The surface this nanobody covers on L-malyl-CoA/beta-methylmalyl-CoA lyase (citE1) from Haloarcula marismortui is a patchwork of loops, helices and strands. It offers hydrophobic side chains, an accessible stretch of backbone and charges of both signs. None of the binders here has been made or assayed; their structures and binding effects are all computed.

Target sequence: MTRLCRTFQTAPAAIPNDNSAKFLVSGLTSKGFQAPDWLVPDIEDGTAPSMKDEAVDNIIEHIPDHADDFAGDILPRVEWAYDDANARERGIEQVTRLAEAVGEELDGFVFPKVGRLDDVRDAAGVIADAERDAGLPEGTLEMAIILETAPGRSDLREICQYATDSRLSGLVFGPVDYTAELGGRTLDGERPRWDGLLEALSNETSAADIVAIGGPFDQLFHERAGVTYYNAEGYADQVAYEATIGIDGSWSLHPKQTEQANRIHMPTVEEMERDLHKIESFNEAKREGTGAVVVDGQMVDEATYKNFANTVKTVRAIDETHPAQTEAYYDDDLLARARDVELIFG

Starting nanobody: QVQLVESGGGMVQPGGSLRLSCAASGFTFSQYEMSWVRRAPGKGPEWVSYISESGGSTSYADSVKGRFTISRDNAKNTLYLQMNSLKPEDTALYYCARAFTVYYRGTYRYGMDVWGQGTQVTVSS

Structure prediction before any mutation:
């Protein structure tokens, strides 16, 4: 089953502003292509140390006002660290408070700075305890983790294998903390790319049928002649690279980035026309008793059909959650074919 | 679709005044910060002025402080720049720009993402 996760938008749950929930509410109320698939109210690095309690209070206050109108998923990022007992204790309290107060409106939690598999099991246990204490059915709240520590990277395969029978549904890359833990550094504006890690992430999460999400793009603006411009091209390049190596979603710091990532992660019109044509041709051949058919010089059989079905499943998942996006992106005839075609293998 | 359309430019003598307008459409105007940027002949763009979403906070480039006033009318989706005591060096193409702010790792970061076509202001005797 395809998990919809084109965008992972962190929104600080409290900021130093008279309207401390400004970005949280903006994320909850974004429309069109600015609406993220995953909204992440951020208590952790997105919120100042002195404002953590206010961040929790803001989530409790604002989620119920907006959850019914928010089409995507809501997964707060709580405090956690494999090597910091105080951070773990604060994270346990945050999960407990949020599950009790708004657990029916939330879809899960994001845990940063996880260590080896045992630490990931501990984090999952925190959620399980919070579900029980809040009277929620077991498995109501999912878990995503941020892969940003050396021990976490070392256990990447084991962590993904654990996901096959657990609440763990996604892994997210955190390049800043990862670089710092390894003792890496930025030299003259050049950041590490970590392409090998991203490829390993894509591989291991695919093997476990869970989602992989790339790290944030924080080169948000560039300056020329004293004027500061949004760096649309830089973000688009990172999202396109992530998509080409099989990363399922992109980290967004603002609805503007979400809009770009949502669009880039859409199956293109050309891809959809190509794959629908092959599915439709195969379905016709199957009804006529032919086991395989050549379409545009390619053999289409049961083994290759699933690849084309994935395109349609992805569009259907987006369409179910965000019909305004699919209706704006595809013409009416193409979208109707995607909605209606029978997926006999998949 | 997001559009910004400037108007109110023209020719004026030194010491004169002009009022620029920028009509916004295709987005919720009151949720965005706005700026004016100008480009003089043979020069790169120069930031002129900024205004917050509510209009409660403004700032100006040193070259225009005391002479220019930025304002907005959120009910009319319109941004304004009142330009007084105009000088020949104010001659430029003036752009209205939409901007936004991100709070990331303890700091506010700000920049512009949508621009209008510009309106020409020419100050000459």
């Amino acid at each position: 089953m395809t998990r919809l996760c084109r965008t992972f938008q962190t929104a600080p749950a409290a900021i130093p502003n008279d309207n401390s929930a400004k970005f949280l509410v903006s994320g909850l109320t974004s429309k069109g292509f600015q609406a993220p698939d995953w909204l992440v109210p951020d208590i952790e690095d997105g919120t100042a140390p002195s404002m953590k309690d206010e961040a929790v209070d803001n989530i409790i206050e604002h989620i119920p006002d907006h959850a019914d109108d928010f089409a995507g998923d809501i997964l707060p990022r709580v405090e956690w660290a494999y090597d910091d007992a105080n951070a773990r204790e604060r994270g346990i309290e945050q999960v407990t408070r949020l599950a009790e107060a708004v657990g029916e409106e939330l879809d899960g939690f994001v845990f940063p700075k996880v260590g080896r598999l045992d630490d990931v099991r501990d984090a999952a246990g925190v959620i399980a305890d919070a579900e029980r204490d809040a009277g929620l059915p077991e498995g109501t709240l999912e878990m995503a983790i941020i892969l940003e520590t050396a021990p976490g990277r070392s256990d990447l395969r084991e962590i993904c294998q654990y996901a096959t029978d657990s609440r763990l549904s996604g892994l997210v890359f955190g390049p800043v903390d990862y670089t710092a833990e390894l003792g890496g550094r930025t030299l003259d504006g050049e950041r590490p790319r970590w392409d090998g890690l991203l490829e390993a992430l894509s591989n291991e999460t695919s093997a476990a049928d869970i989602v992989a999400i790339g790290g944030p793009f924080d080169q948000l603006f560039h300056e020329r002649a004293g004027v500061t411009y949004y760096n649309a091209e830089g973000y688009a390049d990172q999202v396109a690279y992530e998509a080409t190596i099989g990363i399922d979603g992109s980290w967004s710091l603002h609805p503007k980035q979400t809009e770009q990532a949502n669009r880039i992660h859409m199956p293109t019109v050309e891809e959809m026309e190509r794959d629908l044509h092959k599915i439709e041709s195969f379905n016709e051949a199957k009804r006529e008793g032919t086991g395989a058919v050549v379409v545009d010089g390619q053999m289409v059989d049961e083994a290759t059909y699933k690849n084309f079905a994935n395109t349609v499943k992805t569009v259907r998942a987006i369409d179910e959650t965000h019909p305004a996006q699919t209706e704006a992106y595809y013409d009416d005839d193409l979208l109707a074919r995607a909605r209606d075609v029978e997926l006999i293998f998949g | 679709q997001v559009q910004l359309v400037e108007s109110g430019g023209g020719m004026v003598q030194p010491g004169g005044s002009l009022r620029l307008s920028c009509a916004a459409s295709g987005f919720t105007f009151s949720q965005y910060e706005m700026s004016w940027v100008r480009r003089a002949p043979g020069k790169g763009p120069e930031w002129v002025s900024y205004i917050s979403e509510s209009g409660g906070s403004t700032s100006y480039a040193d070259s225009v402080k005391g002479r220019f006033t930025i304002s907005r009318d959120n009910a009319k989706n319109t941004l304004y720049l009142q330009m007084n005591s105009l000088k020949p060096e104010d001659t430029a193409l003036y752009y209205c720009a939409r901007a936004f702010t991100v709070y990331y790792r303890g700091t506010y970061r700000y920049g512009m993402d949508v621009w209008g076509q510009g309106t020409q202001v020419t100050v000459s005797s």

Numbering runs sequentially along each chain, without an antibody scheme. The binder's CDR3 makes most of the contact, reaching the target's hydrophobic patch at P12, I15, P16 and F23, its strand from V227 to Y230, and H254 and K256. Each mutant is built on and compared with the parent sequence, meaning the best design so far.

## Mutant 1: Y103I

Q: In CDR3, Y103 lies against the target's P12, I15, P16 and F23. Would you expect Y103I to destabilise the complex?

A: No, predicted stability stays about the same, and the parent sequence is kept. Isoleucine holds those contacts except P16. The binder's Y108 lets go of target I15 and P16, while its Q31, V102 and Y104 gain contacts. A smaller hydrophobe seems adequate here, perhaps because the gains offset the losses.

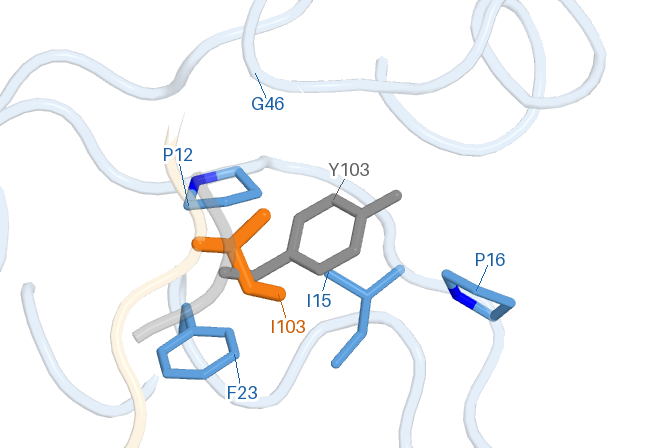
Y103I is shown with the old side chain in gray, the new in orange, and target P12, I15, P16, F23 and G46 in blue. Each close-up shows one of several predicted models, with close polar atoms joined by dashes; some don't hold up in repeat predictions, and the text doesn't count them.

## Mutant 2: A99G and Y110T

Q: In CDR3, A99 has no steady contact, and Y110 only grazes target F221 and T228. If A99G and Y110T were made, would you call the result a stronger or weaker binder?

A: Weaker, by prediction, so both changes are dropped. Glycine is likewise out of contact, and threonine grazes the same residues. Elsewhere, binder R109 gains target L220, but binder D113 loses its salt bridge to target K256, and framework W115 leaves target Y229. The changes may disturb how the loop sits.

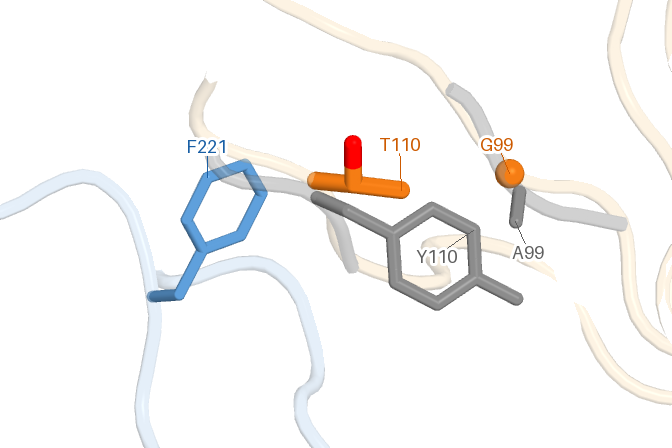
Y110T and A99G are shown with target F221.

## Mutant 3: Q31S, A99G and Y103W

Q: Q31 in CDR1 and A99 in CDR3 lack steady contacts, while Y103 covers the target's hydrophobic patch. Is the Q31S, A99G, Y103W variant a weaker or stronger partner?

A: Apparently neither, as modelled, and the parent sequence stands. Positions 31 and 99 remain unengaged. Tryptophan covers the same patch and adds a hydrogen bond to the backbone of target G46, but binder Y108 and M112 lose their packing against target P16 and V227, respectively. The patch seems to accept a larger ring without needing one.

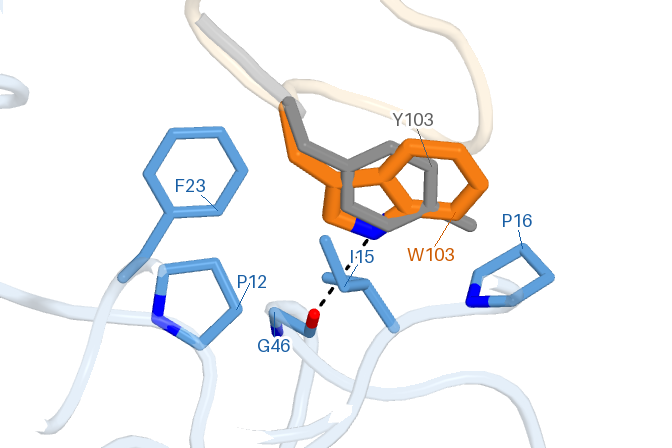
Y103W is shown among target P12, I15, P16, F23 and G46.

## Mutant 4: A99G and M112L

Q: In CDR3, M112 rests on target V227 and forms backbone hydrogen bonds with T228 and Y230, whereas A99 has no steady partner. Does A99G with M112L strengthen binding?

A: Yes, predicted binding is stronger, and this becomes the parent sequence. Leucine keeps the backbone bonds but loses V227, and glycine adds no contact, so the contacts do not explain the gain. Glycine may let the loop adopt a more comfortable shape, though neither change is tested alone.

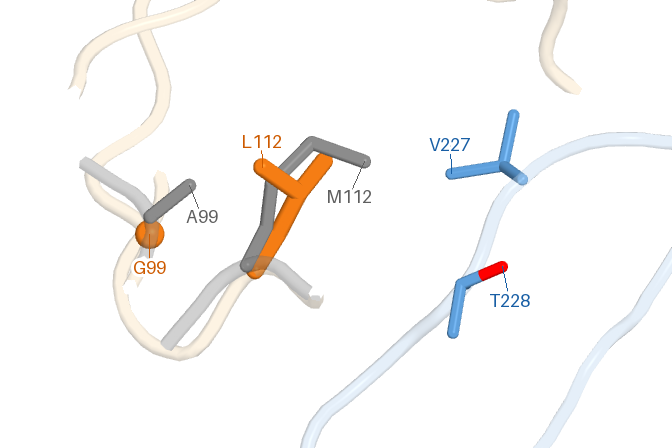
M112L and A99G are shown with target V227 and T228.

## Mutant 5: L112M and V114Y

Q: CDR3's L112 pairs with the backbone of target T228 and Y230, and its V114 makes no lasting contact. Is the L112M, V114Y variant going to bind worse?

A: No, it is expected to bind about equally, and neither change is adopted. Methionine keeps the pairing, and tyrosine finds no steady partner. Because position 112 bonds through its main chain, leucine and methionine may be largely interchangeable.

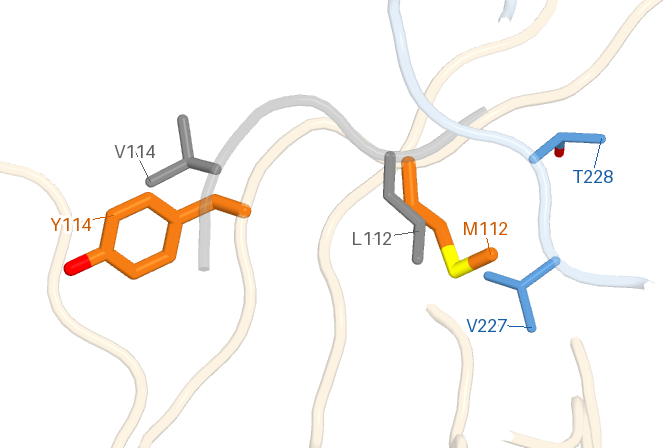
L112M and V114Y are shown with target V227 and T228.

## Mutant 6: F100M and D113Q

Q: CDR3's F100 nestles against target F221, Y230, H254 and K256. In the same loop, D113 contacts Y230 and forms a salt bridge with K256. Would F100M with D113Q help or hurt the interaction?

A: Hurt, the prediction says, so the parent sequence stays. Methionine reaches the same residues as phenylalanine, but glutamine only brushes Y230, H254 and K256, and binder W115 again leaves target Y229. New contacts from binder E33, T101 and R109 do not compensate, nor does parting binder R98 from the like-charged K256. The lost salt bridge is a plausible cause, although losing the aromatic ring may also matter.

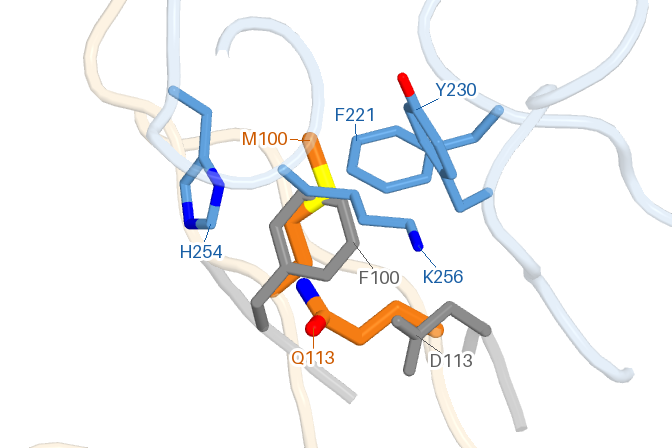
F100M and D113Q are shown with target F221, Y230, H254 and K256.

## Mutant 7: R105K

Q: R105 in CDR3 forms a salt bridge with target D45. Would you expect R105K to destabilise the complex?

A: No, computed stability is much the same, and arginine is retained. Lysine makes the same bridge, while binder E33, P45 and T101 pick up contacts with no evident benefit. Either positive side chain seems to suit this acidic spot.

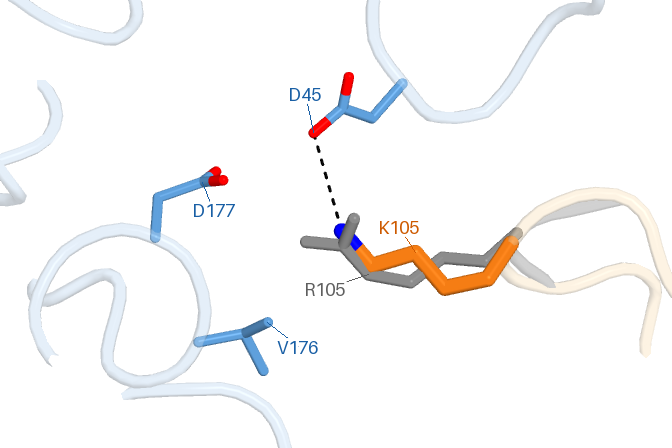
R105K is shown with target D45, V176 and D177.

## Mutant 8: Q31R, N84D and E89D

Q: Q31 in CDR1 and the framework's N84 and E89 all lack steady target contacts. If Q31R, N84D and E89D were made, would the binder be stronger or weaker?

A: Neither; predicted binding is comparable, and the parent sequence is unchanged. The long arginine hydrogen-bonds to target S26 and T29, binder P45 and R109 gain contacts, and both aspartates stay off the interface. Exposed hydrogen bonds compete with water and may earn little, or the framework changes may mask a benefit.

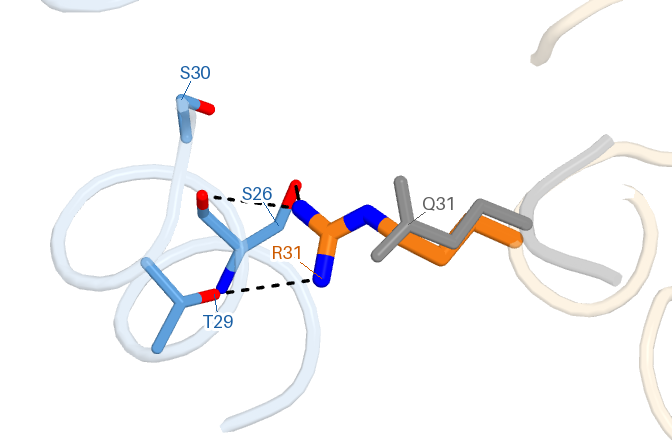
Q31R is shown with target S26, T29 and S30.

## Mutant 9: R109K

Q: R109 in CDR3 leans on target F221. Is the R109K variant a weaker or stronger partner?

A: Apparently neither in the computed complex, so R109 stays. Lysine touches target L220 as well as F221. Binder E33 and P45 gain contacts, while Y108 loses target I15. Both side chains have a long hydrocarbon stem, which is probably what this nonpolar spot uses.

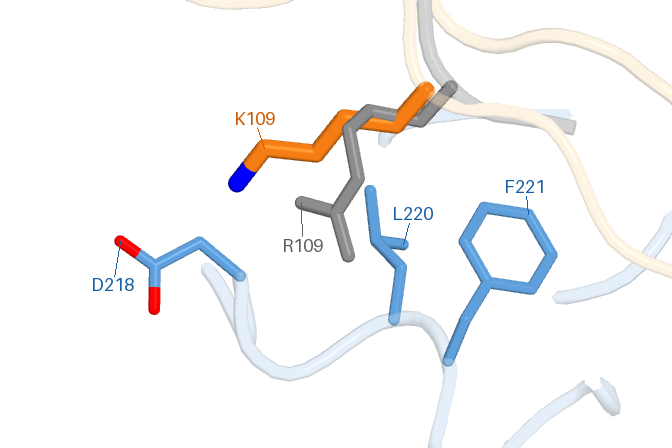
R109K is shown with target D218, L220 and F221.

## Mutant 10: Y32W, E89D and L112M

Q: CDR1's Y32 hydrogen-bonds to target Q34, framework E89 has no steady contact, and CDR3's L112 pairs with the target strand. Do Y32W, E89D and L112M together strengthen binding?

A: Yes, slightly, by prediction, and all three enter the parent sequence. Tryptophan gives up the hydrogen bond and only skims Q34, aspartate remains unengaged, and methionine keeps the pairing. These contacts offer no clear reason for the small gain, and no single change can claim it.

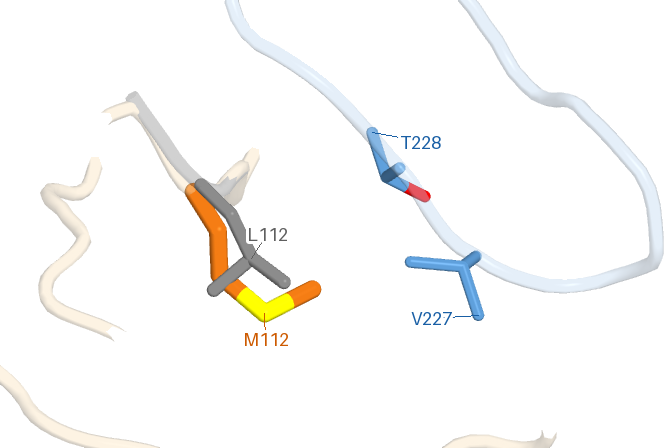
L112M is shown with target V227 and T228.

## Mutant 11: Y108I and M112Y

Q: CDR3's Y108 lies on target I15 and P16 and hydrogen-bonds to the P16 backbone, while M112 pairs with target T228 and Y230. Would Y108I with M112Y help or hurt?

A: Hurt, with a large predicted loss, and both are discarded. Isoleucine makes no steady contact. The new tyrosine keeps the pairing and adds target V227, and binder E33 bridges to target K22, but binder D113 loses its packing against target K256. Isoleucine lacks the reach and hydroxyl of Y108, a likely cause, though extra bulk at 112 may contribute.

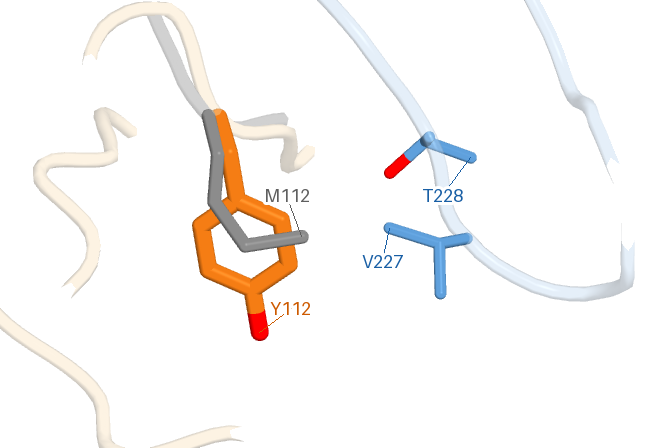
M112Y is shown with target V227 and T228.

## Mutant 12: Q31R, P45R and S71A

Q: Framework P45 sits against target A225 and V227, while CDR1's Q31 and framework S71 have no steady partners. Would you expect Q31R, P45R and S71A to destabilise the complex?

A: No, the modelled complex is stabilised, and this becomes the parent sequence. R31 hydrogen-bonds to target S26, T29 and S30, R45 trades proline's contacts for a hydrogen bond to target Y229, and A71 stays uninvolved. The arginines plausibly extend the interface to nearby polar groups. Since Q31R brings no net gain in mutant 8, the benefit may depend on its companions.

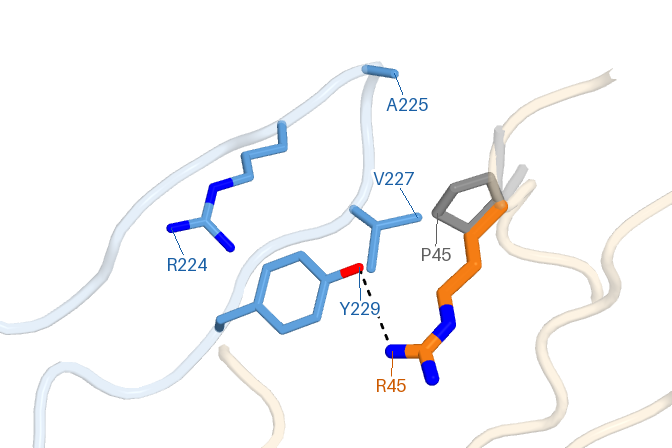
P45R is shown with target R224, A225, V227 and Y229.

## Mutant 13: M112N

Q: CDR3's M112 bonds backbone to backbone with target T228 and Y230. If M112N were made, would you call the result stronger or weaker?

A: Neither; predicted binding is comparable, and methionine stays. Asparagine preserves the pairing, again suggesting that the main chain matters most here. Binder R45 and T101 gain packing, while R105 loses salt bridges to target D45 and D177, so those bridges may be replaceable.

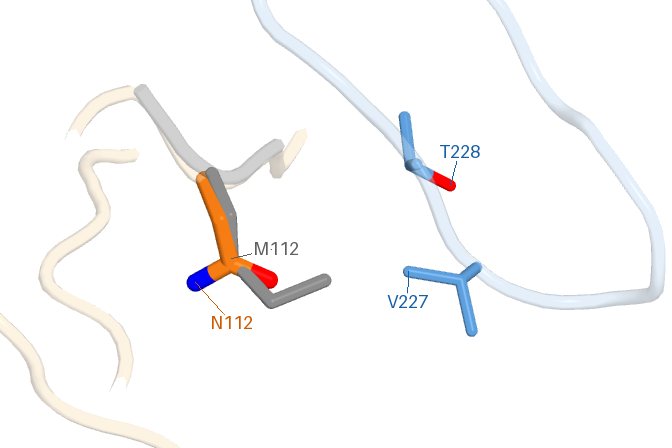
M112N is shown with target V227 and T228.

## Mutant 14: W32L, R98I and G111Q

Q: CDR1's W32 now rests on target H254 and K256. In CDR3, R98 sits near the like-charged K256, and G111 lightly touches target F221 and T228. Is the W32L, R98I, G111Q variant a weaker or stronger partner?

A: Far weaker, it appears from the prediction, and the parent sequence is kept. The binder cannot be placed reliably on the target, so there are no new contacts to interpret. Leucine may lose tryptophan's packing, R98 may support the loop despite its charge, or glutamine may not fit where glycine does.

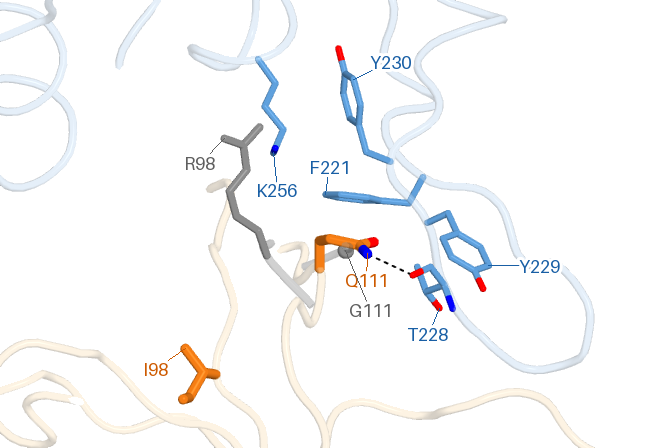
G111Q and R98I are shown with target F221, T228, Y229, Y230 and K256.

## The resulting design

The best design overall is mutant 12, which carries Q31R, Y32W, P45R, S71A, E89D and A99G. It is predicted to bind far better than the starting nanobody, and its interface is modelled with confidence.

Final sequence: QVQLVESGGGMVQPGGSLRLSCAASGFTFSRWEMSWVRRAPGKGREWVSYISESGGSTSYADSVKGRFTIARDNAKNTLYLQMNSLKPDDTALYYCARGFTVYYRGTYRYGMDVWGQGTQVTVSS

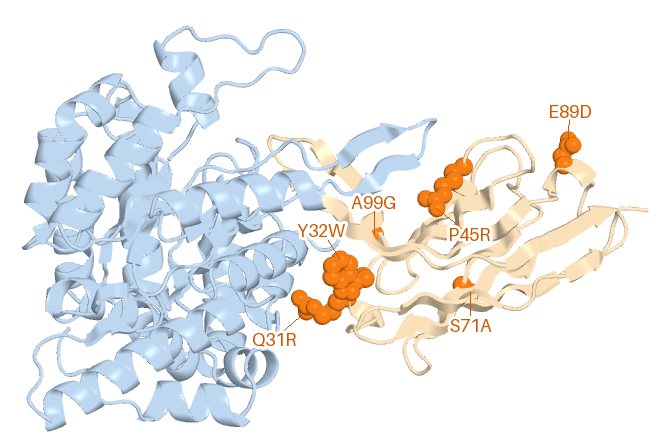
The whole final complex is shown with the target in pale blue, the binder in pale orange, and side chains that differ from the start as orange spheres.

The predictions favor a CDR3 that holds several parts of the target at once. On the hydrophobic patch, they favor tyrosine at binder position 108 and accept tyrosine, isoleucine or tryptophan at 103. Around target Y230 and K256, they favor the binder's aromatic F100 and acidic D113, with W115 against target Y229. Along the target strand, position 112 supplies backbone hydrogen bonds, and methionine, leucine and asparagine all serve. Arginine or lysine suits 105 and 109.

The predicted gains come in combinations that include glycine at 99, tryptophan at 32, and arginines at 31 and 45 reaching polar target groups, though added contacts alone often bring nothing. The predictions argue against changes that loosen binder D113 from target K256, remove the tyrosines at 108 or 110, or replace W32, R98 and G111 together, bearing in mind that each warning comes from several changes made at once.